Side-chain substitutions in a minibinder against a Sphingobacterium inclusion body protein

An arginine on a loop of the target, an inclusion body protein from Sphingobacterium, is the most distinctive residue of this site, meeting the starting binder through a salt bridge, hydrogen bonds and packing. Much of the remaining site is nonpolar and rich in proline, and the 69-residue minibinder covers it mainly with its fourth helix.

Target sequence: MTKFLMPITPILRLGFRQVKSDRMTPTNVALRQNIDKAVIGTYPNFELDYSKIEISSGSFIGGGATGISASLGLLSINWDVTLNTLYQSKADDQVIILLYQPTANEFMTAPTPPMRADGAIDITIPDHLLGAKGHVWIFFADRKGSKVSGSTYLGEVDLL

Starting binder sequence: MSEAQRRFVEELKARLRAAGVSSIRTPDELAAFVDEFFDEYDRAHPEDADEVGDPFRRWALFNVVRELQ

The two are predicted to dock like this:
Amino acid sequence: MTKFLMPITPILRLGFRQVKSDRMTPTNVALRQNIDKAVIGTYPNFELDYSKIEISSGSFIGGGATGISASLGLLSINWDVTLNTLYQSKADDQVIILLYQPTANEFMTAPTPPMRADGAIDITIPDHLLGAKGHVWIFFADRKGSKVSGSTYLGEVDLL
Amino acid sequence: MSEAQRRFVEELKARLRAAGVSSIRTPDELAAFVDEFFDEYDRAHPEDADEVGDPFRRWALFNVVRELQ
């Protein structure tokens, strides 16, 4: 788990910012929560259940109904742009997307950070990541980064 | 990216090159680097505050560190 989360520490510091702990950094909160939820099996055969991994935890509103597809070297993701006054969501809220390709053991994000109002993004997949499965997460933050949504696992996708 | 966002990325790259990316080996070392750099950047570029918010900065950190490794 630690080696899995270490490369994404900058993102986890945002994603777990709202979780209060007197003694733990946001990264350590992320590690503890993900060990409890996503590590499956018994010694010595531990595995990660990617559907249980969370890269954020917070009270902010997410992207509602989300979609994902991959074709022709392009990963396409869409979300609901509808604003919610109770959560003070805004058009310029920041969208954080994370792709993990286990065969290469490699993470990537969007080429530029999209905003909530964009409603969709296409991510070009480098050739060396094609031909295998990827796992995708999405979460939302206000522009200042003071509030974050919980993360949504968008599933396993064939990176074609 | 806006002009302010490009400036942030370029200054982040310059600072990581000067420090040496290999010198940042732990989450605590990364946190110390980040605190120092964000504070320096905000003093030098107070006009960028609205355009270069924390989620953008975290995105930039993730990508720049990977690029320079």
């Amino acid at each position: 788990m630690t080696k899995f989360l270490m490369p994404i520490t900058p993102i986890l510091r945002l994603g777990f910012r709202q979780v209060k702990s007197d003694r733990m950094t946001p990264t350590n909160v992320a590690l503890r929560q993900n060990i409890d939820k996503a590590v499956i099996g018994t010694y010595p055969n531990f595995e990660l259940d990617y559907s249980k991994i969370e890269i954020s935890s917070g009270s902010f509103i997410g992207g509602g109904a989300t979609g994902i597809s991959a074709s022709l070297g392009l990963l396409s993701i869409n979300w609901d742009v509808t604003l919610n006054t109770l959560y003070q969501s805004k058009a310029d809220d920041q969208v954080i997307i994370l792709l993990y390709q286990p065969t290469a053991n490699e993470f990537m994000t969007a080429p530029t950070p999209p905003m909530r109002a964009d409603g969709a993004i296409d991510i070009t997949i480098p050739d060396h990541l094609l031909g295998a499965k990827g796992h995708v997460w999405i979460f939302f933050a206000d522009r200042k980064g003071s509030k974050v949504s919980g993360s949504t696992y968008l599933g396993e996708v064939d990176l074609l | 990216m806006s002009e302010a966002q490009r400036r942030f990325v370029e200054e982040l790259k310059a600072r990581l090159r000067a420090a040496g990316v290999s010198s940042i080996r732990t989450p605590d070392e990364l946190a110390a680097f980040v605190d120092e750099f964000f504070d320096e950047y905000d003093r030098a570029h107070p006009e960028d505050a609205d355009e270069v918010g924390d989620p953008f900065r975290r995105w930039a950190l993730f990508n720049v560190v990977r690029e320079l490794q």

All structures and binding outcomes here are computational estimates, and none has been measured. Each candidate carries one binder substitution and is compared with the working design, the best sequence up to that point.

(1) G53P leaves predicted binding about the same. The glycine, in the binder loop before helix 4, only grazes target R143. Proline rests against that arginine, but binder E51 loses its salt bridge to it, so gain and loss may cancel. The starting sequence remains the working design.

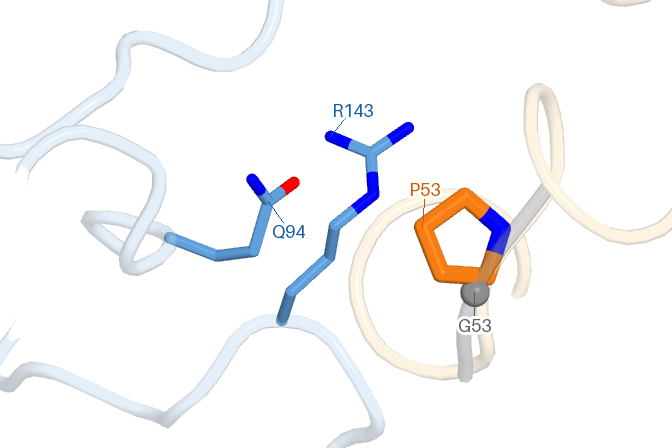
G53P near target Q94 and R143, with the old side chain in gray, the new one in orange and target residues in blue. These views use one predicted model apiece and draw its polar contacts as dashes; some don't hold up in repeat predictions, and the text doesn't count them.

(2) P55A is disfavored by the calculation. This helix 4 proline nestles among target L14, Q94, A141, R143 and G145, whereas the alanine candidate cannot be placed reliably on the target. Losing the ring plausibly costs both packing surface and backbone rigidity.

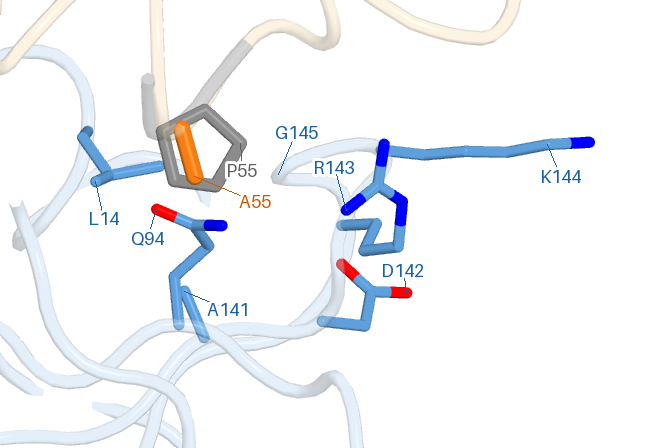
P55A among target L14, Q94 and the loop from A141 to G145.

(3) With P55L, predicted binding is weaker. Leucine offers more nonpolar surface than proline, yet no dependable bound arrangement emerges. The niche between target L14 and A141 may call for the compact shape of the ring more than for hydrophobicity alone, and P55 stays.

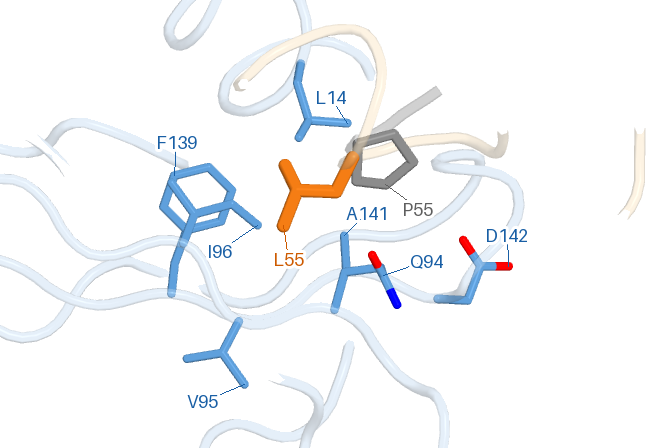
P55L laid onto the earlier design's pose, with target L14, Q94, I96 and A141.

(4) E51I makes little difference to the calculation and is not kept. In helix 3, the glutamate forms a salt bridge and a backbone hydrogen bond with target R143, which isoleucine merely brushes. Binder R66 also loses its hydrogen bond to the target F107 backbone. These polar links appear dispensable in this setting.

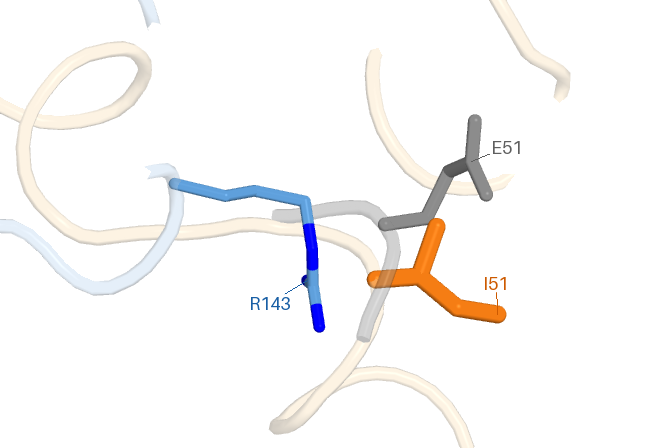
E51I beside target R143.

(5) D54N is predicted to destabilize the complex. The aspartate, at the start of helix 4, forms a salt bridge with target R17, and with asparagine the binder's placement becomes uncertain. Because the two side chains are similar in size, the missing negative charge is the likely cause.

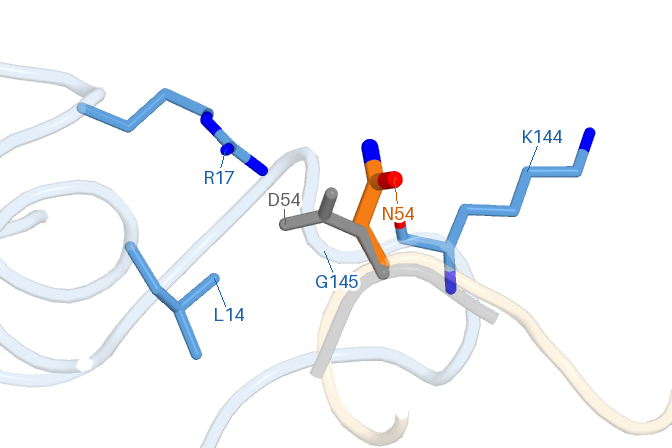
D54N superimposed on the earlier design's pose, near target L14, R17 and K144.

(6) L30W is predicted to boost binding and enters the working design. The helix 2 leucine lies against target T9 and P10, but tryptophan makes no lasting contact with the target, and binder P27 loses touch with target M6. The contacts do not explain the gain.

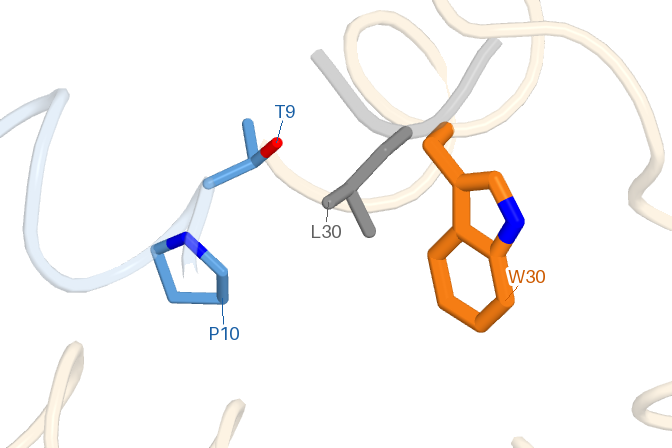
L30W with target T9 and P10.

(7) P55N is strongly disfavored by the calculation. In the working design the proline touches target L14, Q94, R143, K144 and G145, while asparagine yields no trustworthy model of the complex. A flexible polar amide probably cannot reproduce the fit of the ring.

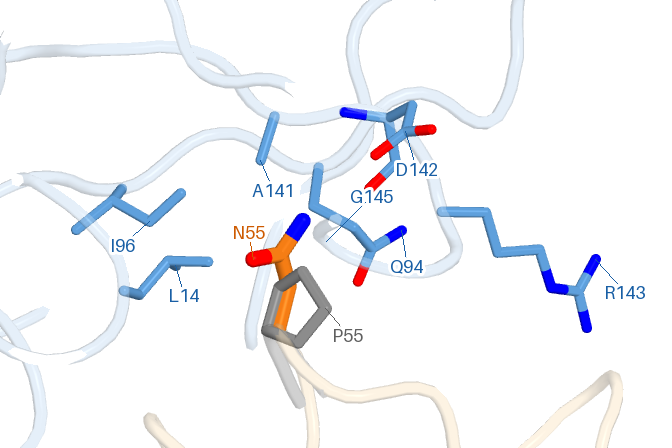
P55N placed on the earlier design's pose, among target L14, Q94, A141 and R143.

(8) Predicted binding is much weaker with F56Q. The helix 4 phenylalanine leans on target P113, and the glutamine candidate has no well-defined position on the target. Aromatic faces pair well with proline rings, so this small contact may matter considerably, although the phenylalanine could also support the binder's own fold.

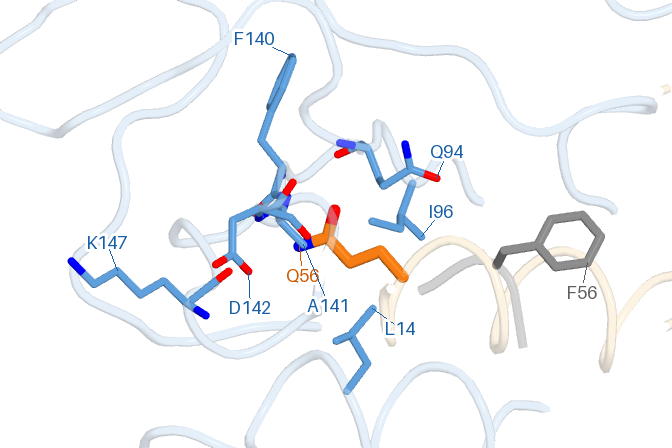
F56Q overlaid on the earlier design's pose, with target Q94, I96, F140 and A141.

(9) W59Y is predicted to stabilize the complex greatly and is carried forward. Tryptophan, in helix 4, lies along target P111, T112 and P113 and hydrogen bonds to the A110 backbone. Tyrosine instead bonds to the backbone of target strand residues V95 and I97, while contacting I96, T109, A110, T112 and P113. Binder M1 and F56 now reach target T112, and binder R58 reaches target L14, although binder F62 loses target I8 and I11. The slimmer ring probably seats better, delivering its hydroxyl to backbone groups that tryptophan does not engage.

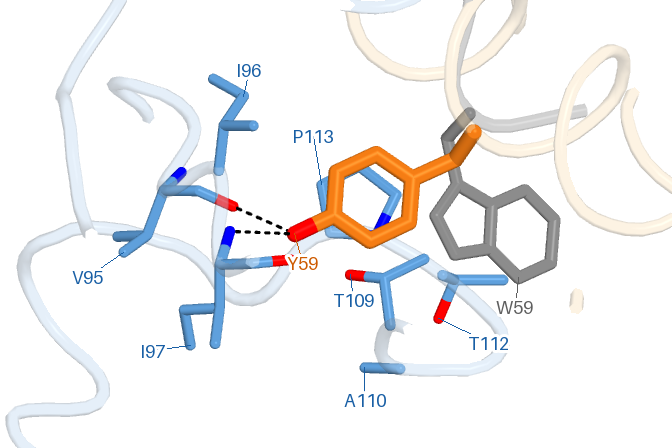
W59Y with target V95, I96, I97, A110 and P113.

(10) G53P, now made alongside W30 and Y59, is favored by the calculation and joins the working design. Proline again turns a glancing contact with target R143 into packing, and this time binder F62 gains contacts with target P7 and I8. A stiffer loop may help position helix 4. The contrast with candidate 1 shows that the effect of a substitution can depend on the rest of the sequence.

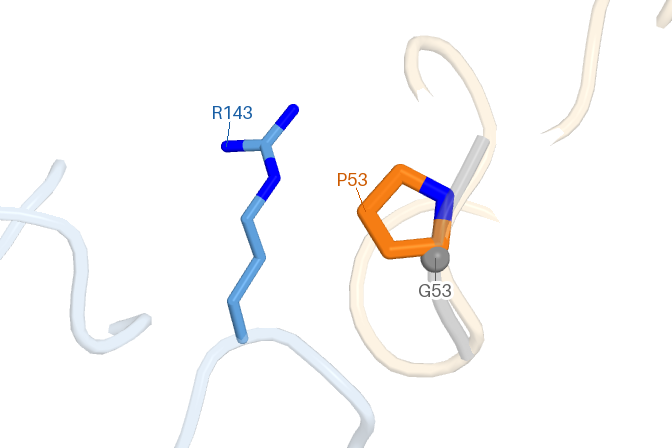
G53P next to target R143.

(11) L61A is predicted to diminish binding. Either side chain at this helix 4 position touches target P10, but alanine presumably covers less of the ring. A new contact between binder A31 and target R13, and a hydrogen bond from binder Y59 to target T109, do not make up the difference.

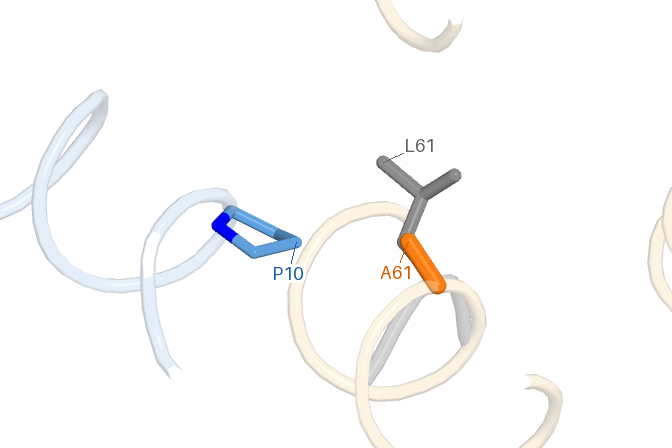
L61A facing target P10.

(12) D35Y has no clear effect on predicted binding and is not adopted. Neither residue at this helix 2 position stays in contact with the target, which may explain why such different side chains are tolerated. Binder Y59 gains a hydrogen bond to target T109 without evident benefit.

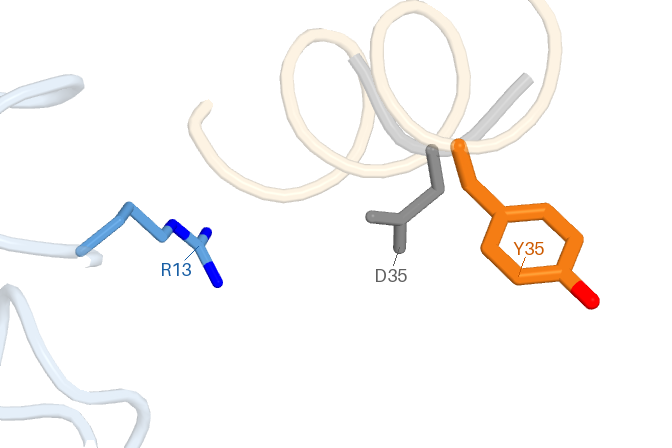
D35Y with target R13.

(13) F62K is predicted to destabilize the complex severely. The helix 4 phenylalanine occupies a largely nonpolar patch formed by target P7, I8, F107, M108 and T109. Lysine gives no credible bound model, probably because burying a charge there is costly.

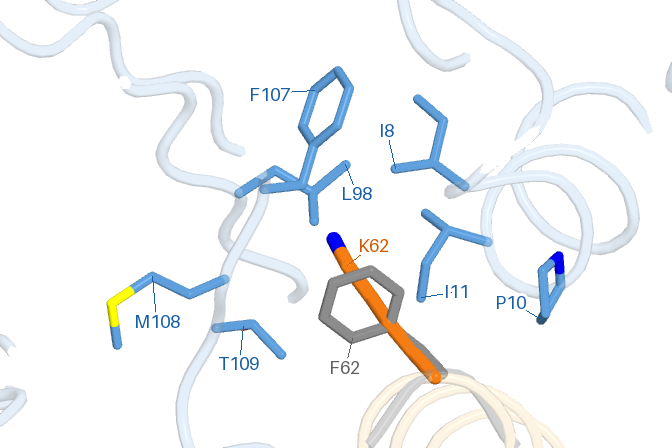
F62K laid onto the earlier design's pose, near target I8, I11, F107 and M108.

(14) The calculation strongly disfavors R58Y. The helix 4 arginine lies against target P10 and L14, close to the like charges of target R13 and R17. Tyrosine keeps that packing and adds contact and a hydrogen bond with R13. Binder P27, V34 and Y59 gain contacts with target T27, R13 and I11, respectively, but binder F56 comes away from target P113. That loss may signal an unfavorable shift of the binder, though the contacts do not readily explain so large a drop.

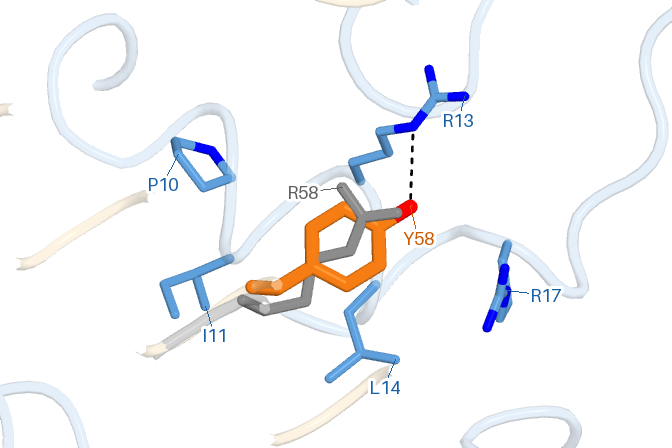
R58Y beside target P10, R13, L14 and R17.

(15) Predicted binding is essentially unchanged by F62L, so phenylalanine stays. Leucine retains target M108 and T109 but gives up P7, I8 and F107, and binder R66 loses its bond to the F107 backbone. Meanwhile, binder P27 and A31 meet target T27 and R13, respectively. A smaller nonpolar side chain seems adequate, perhaps helped by these added contacts.

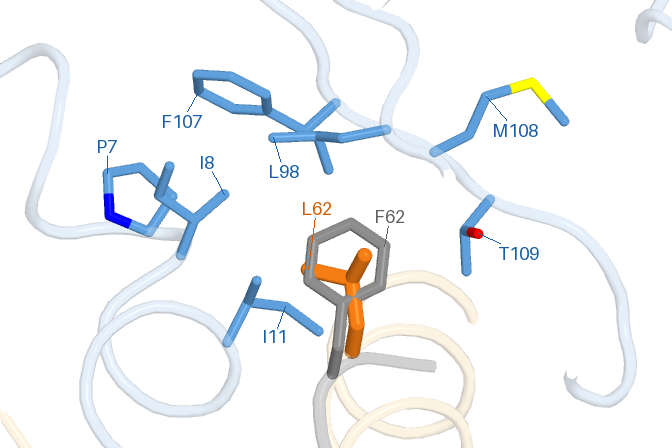
F62L among target P7, I8, F107, M108 and T109.

(16) The reversion Y59W is predicted to diminish binding sharply. Tryptophan returns to its hydrogen bond with the target A110 backbone, giving up the bonds to V95 and I97 and the packing with I96. Binder M1 and F56 also lose target T112, among other shifts. This mirrors candidate 9 and supports the inference that tyrosine anchors the binder to the target strand.

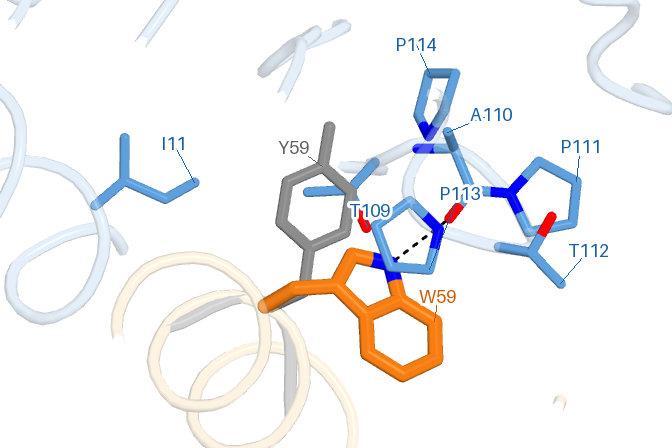
Y59W with target I11 and the loop from T109 to P114.

(17) F62Y makes predicted binding far weaker. Tyrosine keeps most of the phenylalanine contacts and adds a hydrogen bond to the target F107 backbone, but it loses M108. Binder Y59 and N63 lose their bonds to the backbone of target V95 and P111, respectively. Accommodating the hydroxyl may displace helix 4, trading established hydrogen bonds for a less useful one.

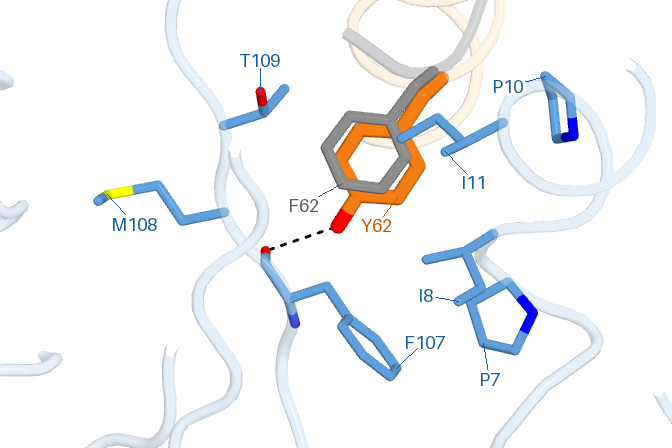
F62Y near target P7, I8, F107 and T109.

(18) D54P is disfavored by the calculation. Proline touches target K144 but cannot form the salt bridge with target R17, and binder N63 loses its bond to the target P111 backbone. New contacts from binder Y59 and F62 to target I11 do not compensate, nor does the separation of binder R58 from R17. As with D54N, the lost charge is a plausible cause.

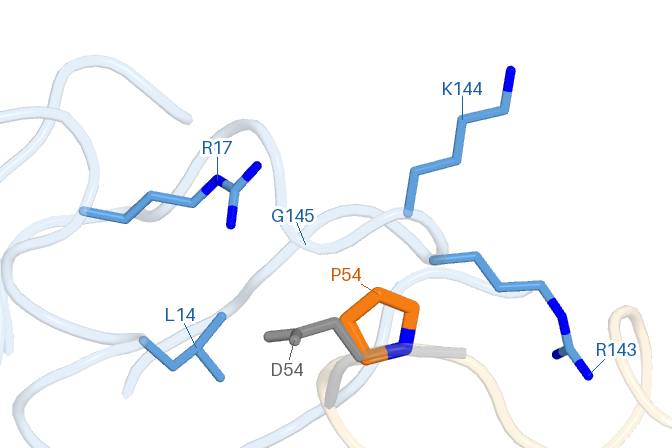
D54P beside target R17, R143 and K144.

(19) P55D is predicted to destabilize the complex greatly. Proline sits against target L14, Q94, R143 and G145, whereas aspartate leaves the binding mode unresolved despite the nearby arginine. Together with alanine, leucine and asparagine, this suggests that the position depends on the shape and rigidity of proline.

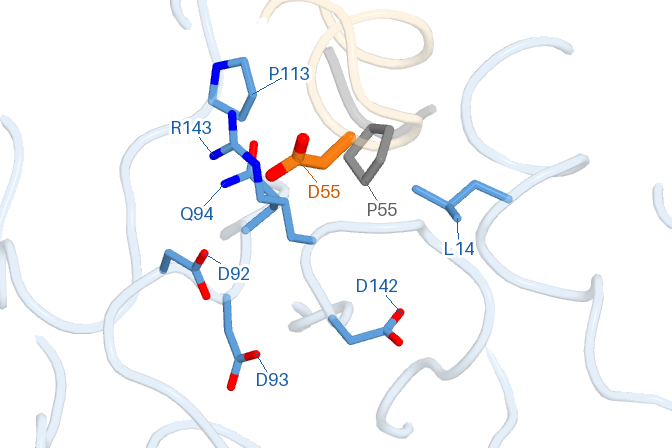
P55D superimposed on the earlier design's pose, with target L14, Q94, D142 and R143.

The best design overall is candidate 10, L30W/G53P/W59Y. Its predicted binding is much stronger than that of the starting sequence, and its interface is modelled with confidence.

Final binder sequence: MSEAQRRFVEELKARLRAAGVSSIRTPDEWAAFVDEFFDEYDRAHPEDADEVPDPFRRYALFNVVRELQ

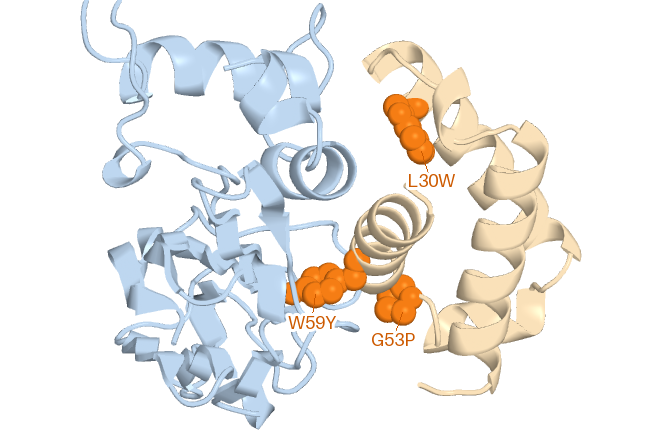
The whole final complex, with the target in pale blue, the binder in pale orange and the L30W/G53P/W59Y side chains as orange spheres.

Against this target, the predictions favor an interface carried by binder helix 4. Position 59 is best served by tyrosine, whose hydroxyl can reach the backbone of target V95 and I97. Around it, the preferred binder residues are proline at 55 between target L14 and the R143 loop, phenylalanine at 56 against target P113, leucine at 61 over target P10, and phenylalanine or leucine at 62 beside target M108 and T109. Aspartate at 54 pairs with target R17, and arginine at 58 is preferred to tyrosine despite the positive charges nearby. Outside the helix, tryptophan at 30 helps for reasons the contacts do not show, proline at 53 helps once W30 and Y59 are present, and positions 35 and 51 tolerate the substitutions tried.

The predictions argue against replacing binder P55, removing the charge at 54, shortening 61 to alanine, using the bulkier tryptophan at 59, or putting polar groups at 56 or 62. They also give little reward for an added hydrogen bond as such, and favor keeping the tyrosine anchor and the nonpolar packing around it intact.